# Shaping a minibinder against a UspA domain

The target is a bacterial protein containing a UspA domain, the fold of the universal stress proteins. Its binding site combines an exposed strand edge with the face of a neighboring helix.

Target sequence: MKILLPVDGSEHALRAARHVAAMGEYLAGPPTVLLLNVQPPVASGLVRRFLSQEALDGYYRDEARAALEPVETILAASGMRAESHVVVGDIAATIAEFAASHGCDQIVMGTRGLGGVKGALLGSVASEVLHLADRPVLLVK

Starting binder, 80 residues: GKKFYYKAVVTNTKGEEQVFDLKNLDEVLDLFDDFKDDDVFITIYVYDVDATDGIPDYIVAGRDMFIQQMILQLIFIENQ

Here is the predicted structure of the unmutated complex.
Amino acid sequence: MKILLPVDGSEHALRAARHVAAMGEYLAGPPTVLLLNVQPPVASGLVRRFLSQEALDGYYRDEARAALEPVETILAASGMRAESHVVVGDIAATIAEFAASHGCDQIVMGTRGLGGVKGALLGSVASEVLHLADRPVLLVK
Amino acid sequence: GKKFYYKAVVTNTKGEEQVFDLKNLDEVLDLFDDFKDDDVFITIYVYDVDATDGIPDYIVAGRDMFIQQMILQLIFIENQ
Repeated sequence: MKILLPVDGSEHALRAARHVAAMGEYLAGPPTVLLLNVQPPVASGLVRRFLSQEALDGYYRDEARAALEPVETILAASGMRAESHVVVGDIAATIAEFAASHGCDQIVMGTRGLGGVKGALLGSVASEVLHLADRPVLLVK
Repeated sequence: GKKFYYKAVVTNTKGEEQVFDLKNLDEVLDLFDDFKDDDVFITIYVYDVDATDGIPDYIVAGRDMFIQQMILQLIFIENQ
């Protein structure tokens, strides 16, 4: 079993990670977990003229590490194998495409992320993933 | 979480929705059996019976071809 676990540094992502860790203890064989952090592209042509690609890559790397490290810690403590990936792109579309292209059996993610609206049932990324994915989706509150 | 009740939304290829209030996992399984091979998208909202905020603890969603995977998720949720 191969599980896609998108992470964005939010508390919701951490709860989803804990759910996946508990699944690993329940399953007869440990699943493979693909961790995915999607960074929205810095699109400003003006910004890109003043920043080297090296500086921009450093920014993406640092943001991605902040989101990935807490989840990697949770999964490692449960003995699960995780492979971390960082992709620059549109968040929901990248999640759906990554699940398909990497042969993921399901997507497990939080119902909301960093920018969640208080009182809202579902974050915009989660809502879009439900519409775009051709794989089963589990959302965790 | 401990005891759950469920809401199912079944959407056909024309975008028409059917909504079901389901008391337990057995009723969800009956719904899956009714809709297998019907070319539908199924969304299962999983509610804690003790919650007062109306927010589901989990949402399990997929096309009818993925019913087996959705069942495994729901069984795991029930056993937590």

At the start, the binder's fourth strand pairs with that edge: its Asp57, Ile59 and Ala61 form backbone hydrogen bonds with target Lys141, Leu139 and Val137. The binder's second helix runs from target Pro136 to the helical face bearing His19, Ala22, Met23 and Tyr26. All structures and binding outcomes here are computed, not measured.

## Step 1: D53P + Y58N + I59V + F76N

What happens to binding with D53P + Y58N + I59V + F76N? Predicted binding gets much weaker, and no reliable pose emerges. In the starting binder, Tyr58 rests against target His19, Leu138 and Val140, while binder Phe76 covers the helical face. Small, polar asparagines probably cannot replace those rings, though the other mutations may contribute. The starting design stays.

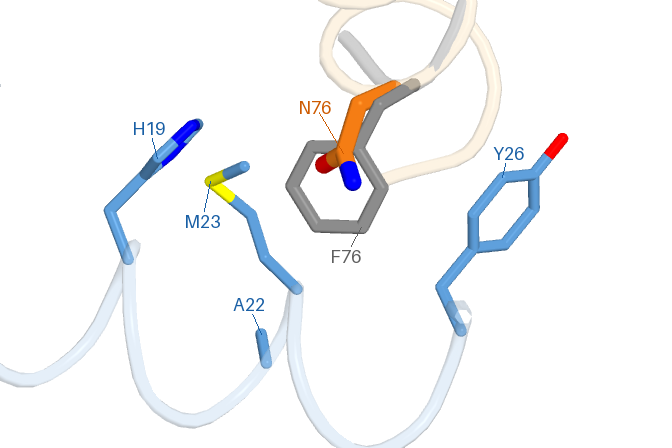
F76N overlaid on the earlier pose near target His19, Ala22, Met23 and Tyr26, with the old side chain gray, the new orange and target residues blue. In every panel, a dashed line is a polar contact in that particular model; some don't hold up in repeat predictions, and the text doesn't count them.

## Step 2: I55L + P56A + A61L + Q80E

How, briefly, does I55L + P56A + A61L + Q80E change binding? It severely erodes predicted binding, leaving the binder's placement uncertain. Binder Ile55 and Pro56 originally touch target Lys141 and Leu121. Losing proline may loosen that loop, or Leu61 may crowd the paired strand. We keep none of these.

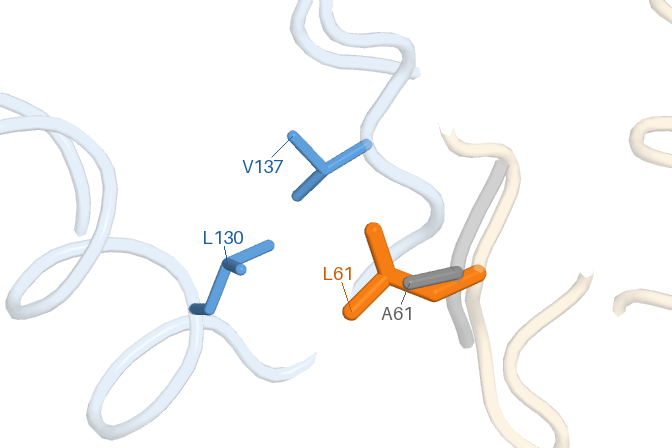
A61L beside target Leu130 and Val137.

## Step 3: L74M + N79F

Should we expect L74M + N79F to bind better or worse? Better: predicted binding improves, making this the best design so far. Binder Leu74 has no lasting contact, whereas flexible Met74 reaches target Met23 and Leu27. Binder Phe79 gives up asparagine's hydrogen bond to target Tyr26. The pose shifts, bringing binder Asp64 and Ile67 onto target Pro136. The new hydrophobic contact plausibly helps, but neither mutation is tested alone.

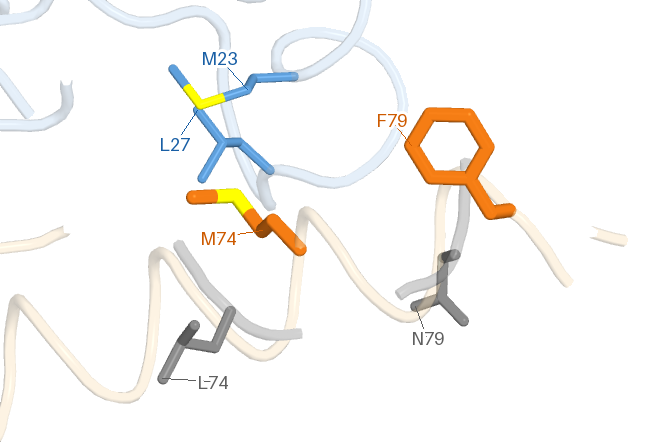
L74M + N79F near target Met23 and Leu27, with the old binder overlaid on the new pose.

## Step 4: P56E + A61D

Would P56E + A61D be a step backward? Yes, modelled binding worsens greatly, with no dependable pose. Binder Pro56 normally leans on target Leu121, and binder Ala61 pairs with target Val137. Charges are probably costly in such nonpolar surroundings, and both are dropped.

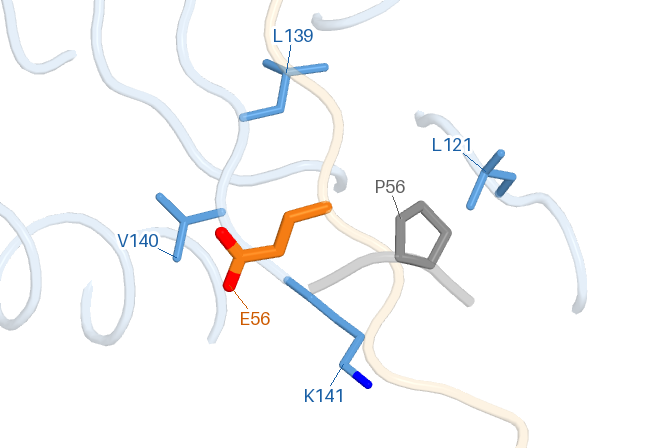
P56E overlaid on the earlier pose near target Leu121, Leu139, Val140 and Lys141.

## Step 5: D53P + Y58F + I59F + I75E

What if we go with D53P + Y58F + I59F + I75E? Predicted binding falls sharply, and the complex cannot be placed reliably. Proline removes the charge that binder Asp53 now pairs with target Lys141, and binder Phe59 may be too bulky against target Leu139. The causes cannot be separated, and the set is discarded.

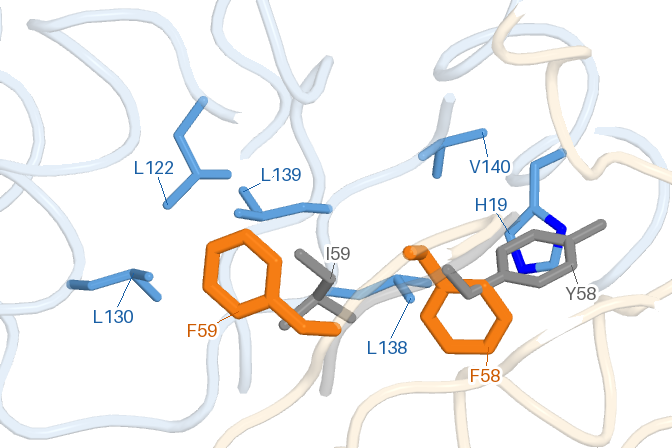
Y58F + I59F overlaid on the earlier pose near target His19, Leu138, Leu139 and Val140.

## Step 6: D57W

What does D57W do to binding? It greatly erodes predicted binding, so Asp57 stays. Binder Trp57 retains the backbone hydrogen bond to target Lys141 and lies against that residue, but the salt bridge disappears. This isolated mutation suggests that the lysine needs a negative partner in addition to strand pairing.

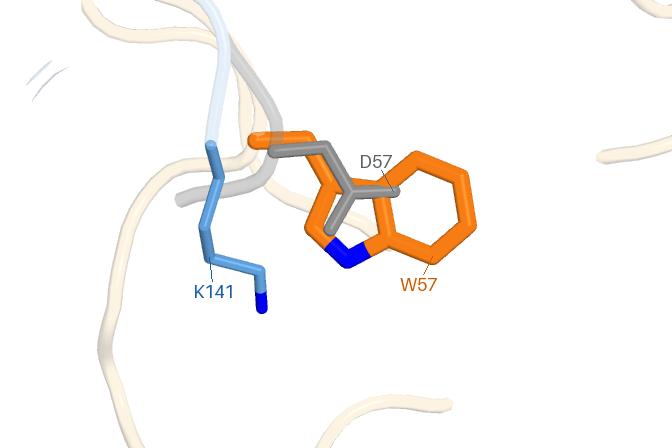
D57W beside target Lys141.

## Step 7: I55D + I59L + A61I + I67N

Is I55D + I59L + A61I + I67N a better or worse candidate to order? Far worse by prediction, so we leave it. Strand pairing survives, and binder Ile61 adds contacts with target Leu130, Val137 and Leu139 in a shifted pose. Binder Asp55 and Asn67 still touch target Lys141 and Pro136, respectively, but their smaller nonpolar surfaces may offset that extra packing.

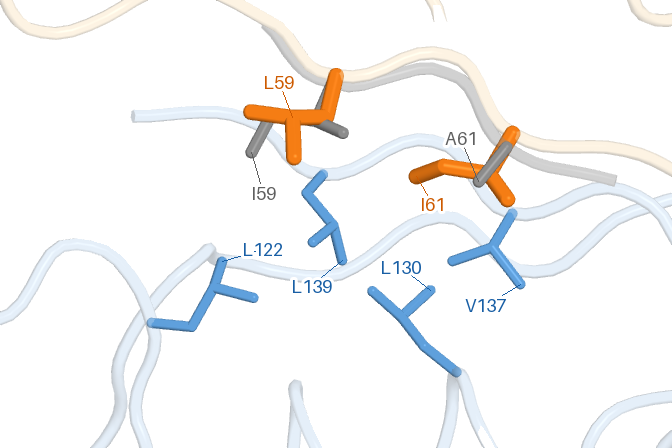
I59L + A61I among target Leu122, Leu130, Val137 and Leu139.

## Step 8: I67Y + M70K + M74R + I75L

Would I67Y + M70K + M74R + I75L set us back? Yes, computed binding worsens greatly, and the set is dropped. Binder Lys70 loses methionine's contact with target Met1. Binder Arg74 only grazes the target, where Met74 nestles against target Met23 and Leu27. This greasy patch probably accommodates positive charges poorly.

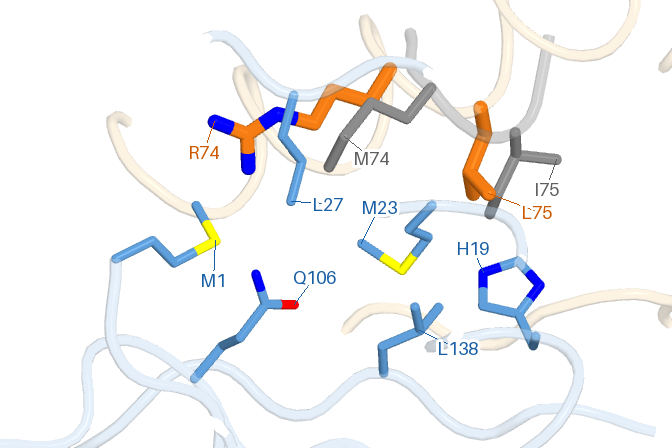
M74R + I75L near target Met1, His19, Met23, Leu27, Gln106 and Leu138.

## Step 9: N24S + I67Y + I75L + E78M

What happens with N24S + I67Y + I75L + E78M? Predicted binding gets much weaker, so nothing carries forward. Binder Tyr67 adds a hydrogen bond to target Asp105, while binder Met78 trades a hydrogen bond to target His19 for packing along that helix. Binder Asp64 leaves target Pro136. These contacts do not readily explain so large a loss.

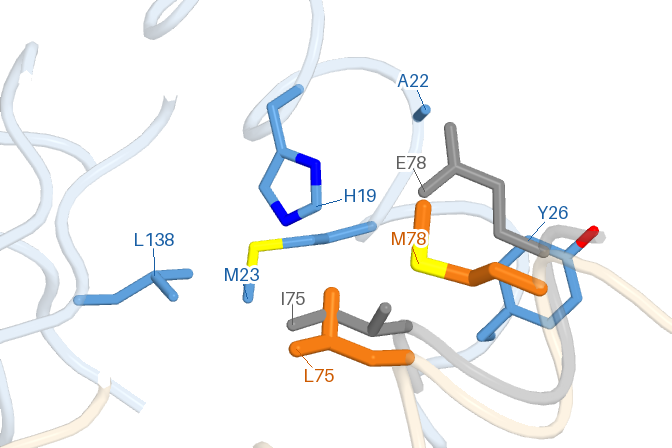
I75L + E78M near target His19, Ala22, Met23, Tyr26 and Leu138.

## Step 10: I55D + V60I

How does I55D + V60I affect binding? It erodes modelled binding and is set aside. Binder Ile60 gains packing against target Leu138, but binder Asp55 only brushes target Lys141, and binder Met74 loses target Met23. An acid near a lysine does not guarantee a salt bridge; isoleucine may better suit the lysine's hydrocarbon stem.

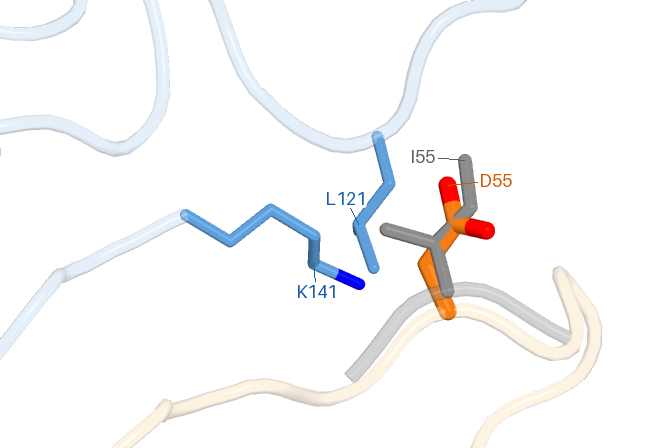
I55D beside target Leu121 and Lys141.

## Step 11: Q73E

If we ordered Q73E, should we expect better or worse binding? Better: the prediction improves, and this becomes the best design so far. Binder Gln73 has no consistent partner by now, whereas Glu73 touches target Leu27. The pose shifts, bringing binder Ile59 onto target Leu122 and binder Phe66 onto target Met1 and Gln106. No new salt bridge appears, so why the charge helps is unclear.

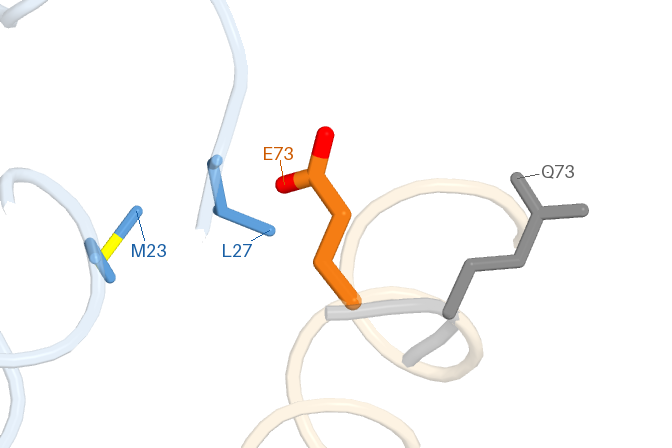
Q73E beside target Met23 and Leu27.

## Step 12: F41Y + E78M

Is F41Y + E78M a step backward? Yes, predicted binding worsens, and the design stays as it is. Tyr41, on the binder's third strand, hydrogen-bonds to the backbone of target Leu130, and binder Met78 meets target His19, Ala22 and Tyr26. However, the pose moves and binder Phe66 loses target Met1, Gln106 and Pro136, perhaps outweighing those gains.

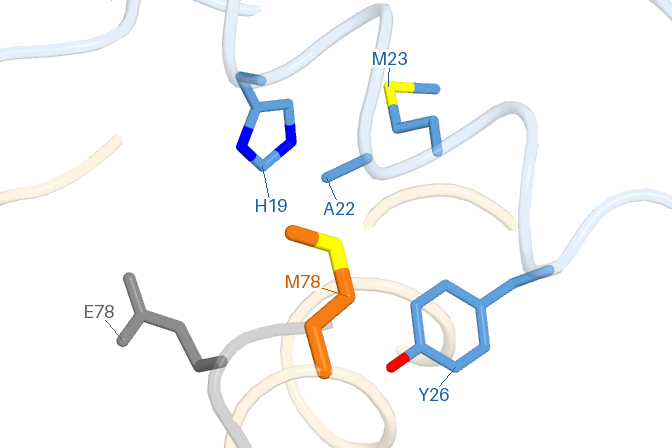
E78M near target His19, Ala22, Met23 and Tyr26.

## Step 13: I77V

What becomes of binding with I77V? It is predicted to weaken greatly, so Ile77 stays. Binder Val77 still touches target His19, Ala22 and Met23, but both it and binder Phe76 lose target Leu27. Valine is just one carbon smaller, suggesting that reach matters at this helix position.

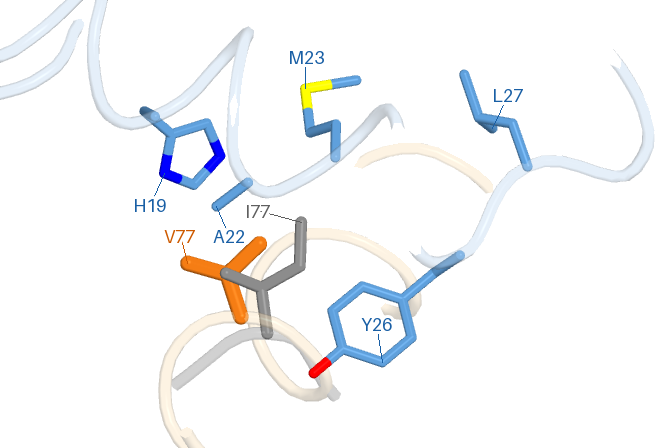
I77V against target His19, Ala22, Met23, Tyr26 and Leu27.

## Step 14: E73M

What does E73M do? It erodes predicted binding, so we keep Glu73. Although more hydrophobic, binder Met73 fails to hold target Leu27, and binder Phe66 slips from target Met1, Gln106 and Pro136. Glutamate may act by influencing how the whole helix sits.

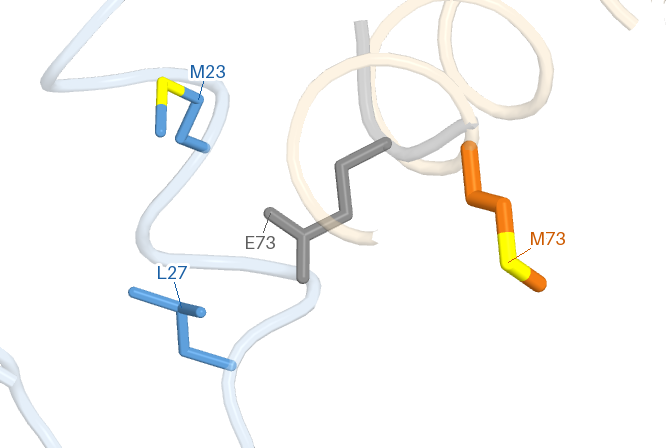
E73M near target Met23 and Leu27.

## Step 15: I55M + E73Y

Does I55M + E73Y bind better or worse than the best design so far? Far worse by prediction, and we discard it. Binder Met55 moves from target Lys141 to Gly119, Ala120 and Leu121. Binder Tyr73 exchanges target Leu27 for Met23, Leu138 and a hydrogen bond to Gln106. The pose shifts, and the new contacts apparently cannot replace the old arrangement.

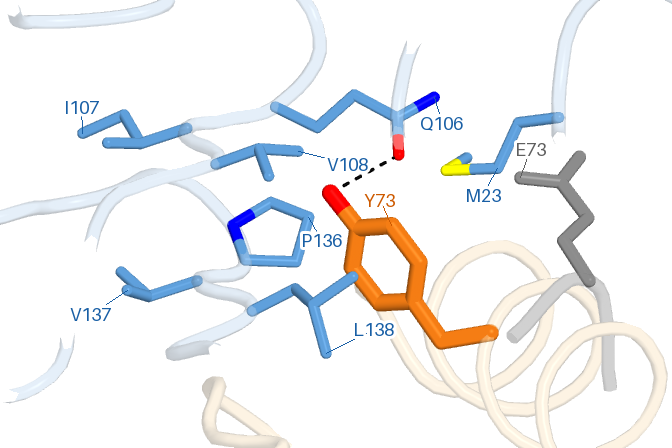
E73Y near target Met23, Gln106 and Leu138, with the old binder overlaid on the new pose.

## Step 16: F41Y + Q68M + I77L + E78M

Would F41Y + Q68M + I77L + E78M be a step backward? No, predicted binding improves, and we keep the set. Binder Tyr41 again bonds to target Leu130's backbone, and binder Met68 reaches target Pro136, which glutamine does not hold. In a shifted pose, binder Leu77 moves to target Tyr26, while binder Met78 covers target His19 and Tyr26. Since F41Y + E78M alone fares worse, adding Q68M + I77L makes the difference, though their separate shares are unknown.

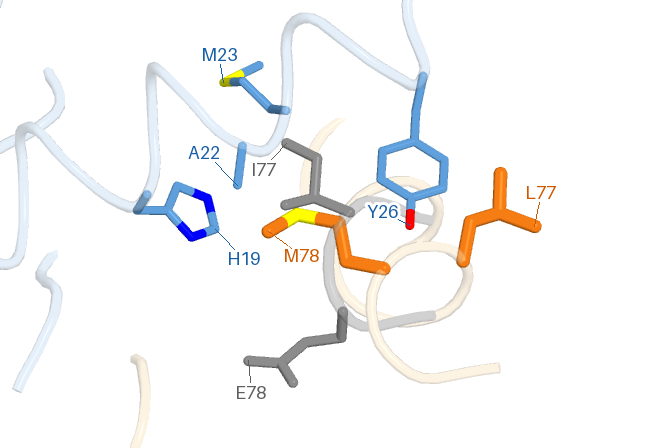
I77L + E78M near target His19, Ala22, Met23 and Tyr26, with the old binder overlaid on the new pose.

## What this target wants from a binder

The best design overall carries F41Y + Q68M + Q73E + L74M + I77L + E78M + N79F. It is predicted to bind far better than the start, with a confidently modelled interface.

Final sequence: GKKFYYKAVVTNTKGEEQVFDLKNLDEVLDLFDDFKDDDVYITIYVYDVDATDGIPDYIVAGRDMFIMQMILEMIFLMFQ

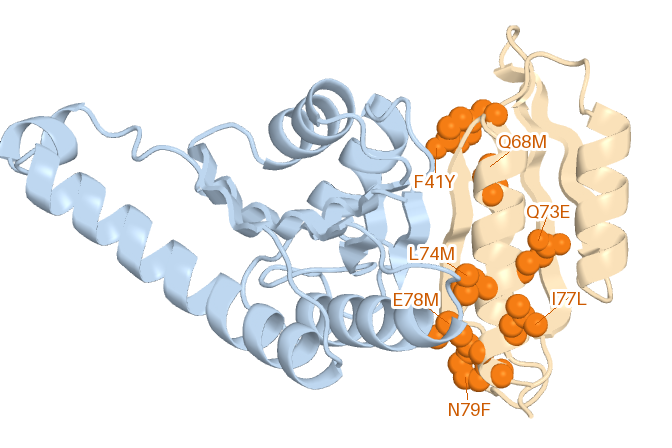
The final complex, with the target pale blue, the binder pale orange and side chains that differ from the start as orange spheres.

The predictions favor a binder strand paired to the target's edge through positions 57, 59 and 61. Binder Asp57, supported by Asp53, supplies negative charge for target Lys141. Binder Ile55, Pro56, Tyr58 and Ile59 provide nonpolar packing, and position 61 stays small, although the evidence for these comes from combined mutations.

On the binder's helix, they favor methionines and branched hydrophobic residues: Ile67 and Met68 against target Pro136, Met70 against target Met1, Ile71 against target Leu138, and Met74, Leu77 and Met78 across the target's helical face. Glutamate fares best of the residues tried at binder position 73.

They disfavor losing the acid at binder position 57, shortening position 77, and combinations that put polar or charged residues on hydrophobic patches. Added contacts alone do not assure better predicted binding, so judge each against what the rest of the interface gives up.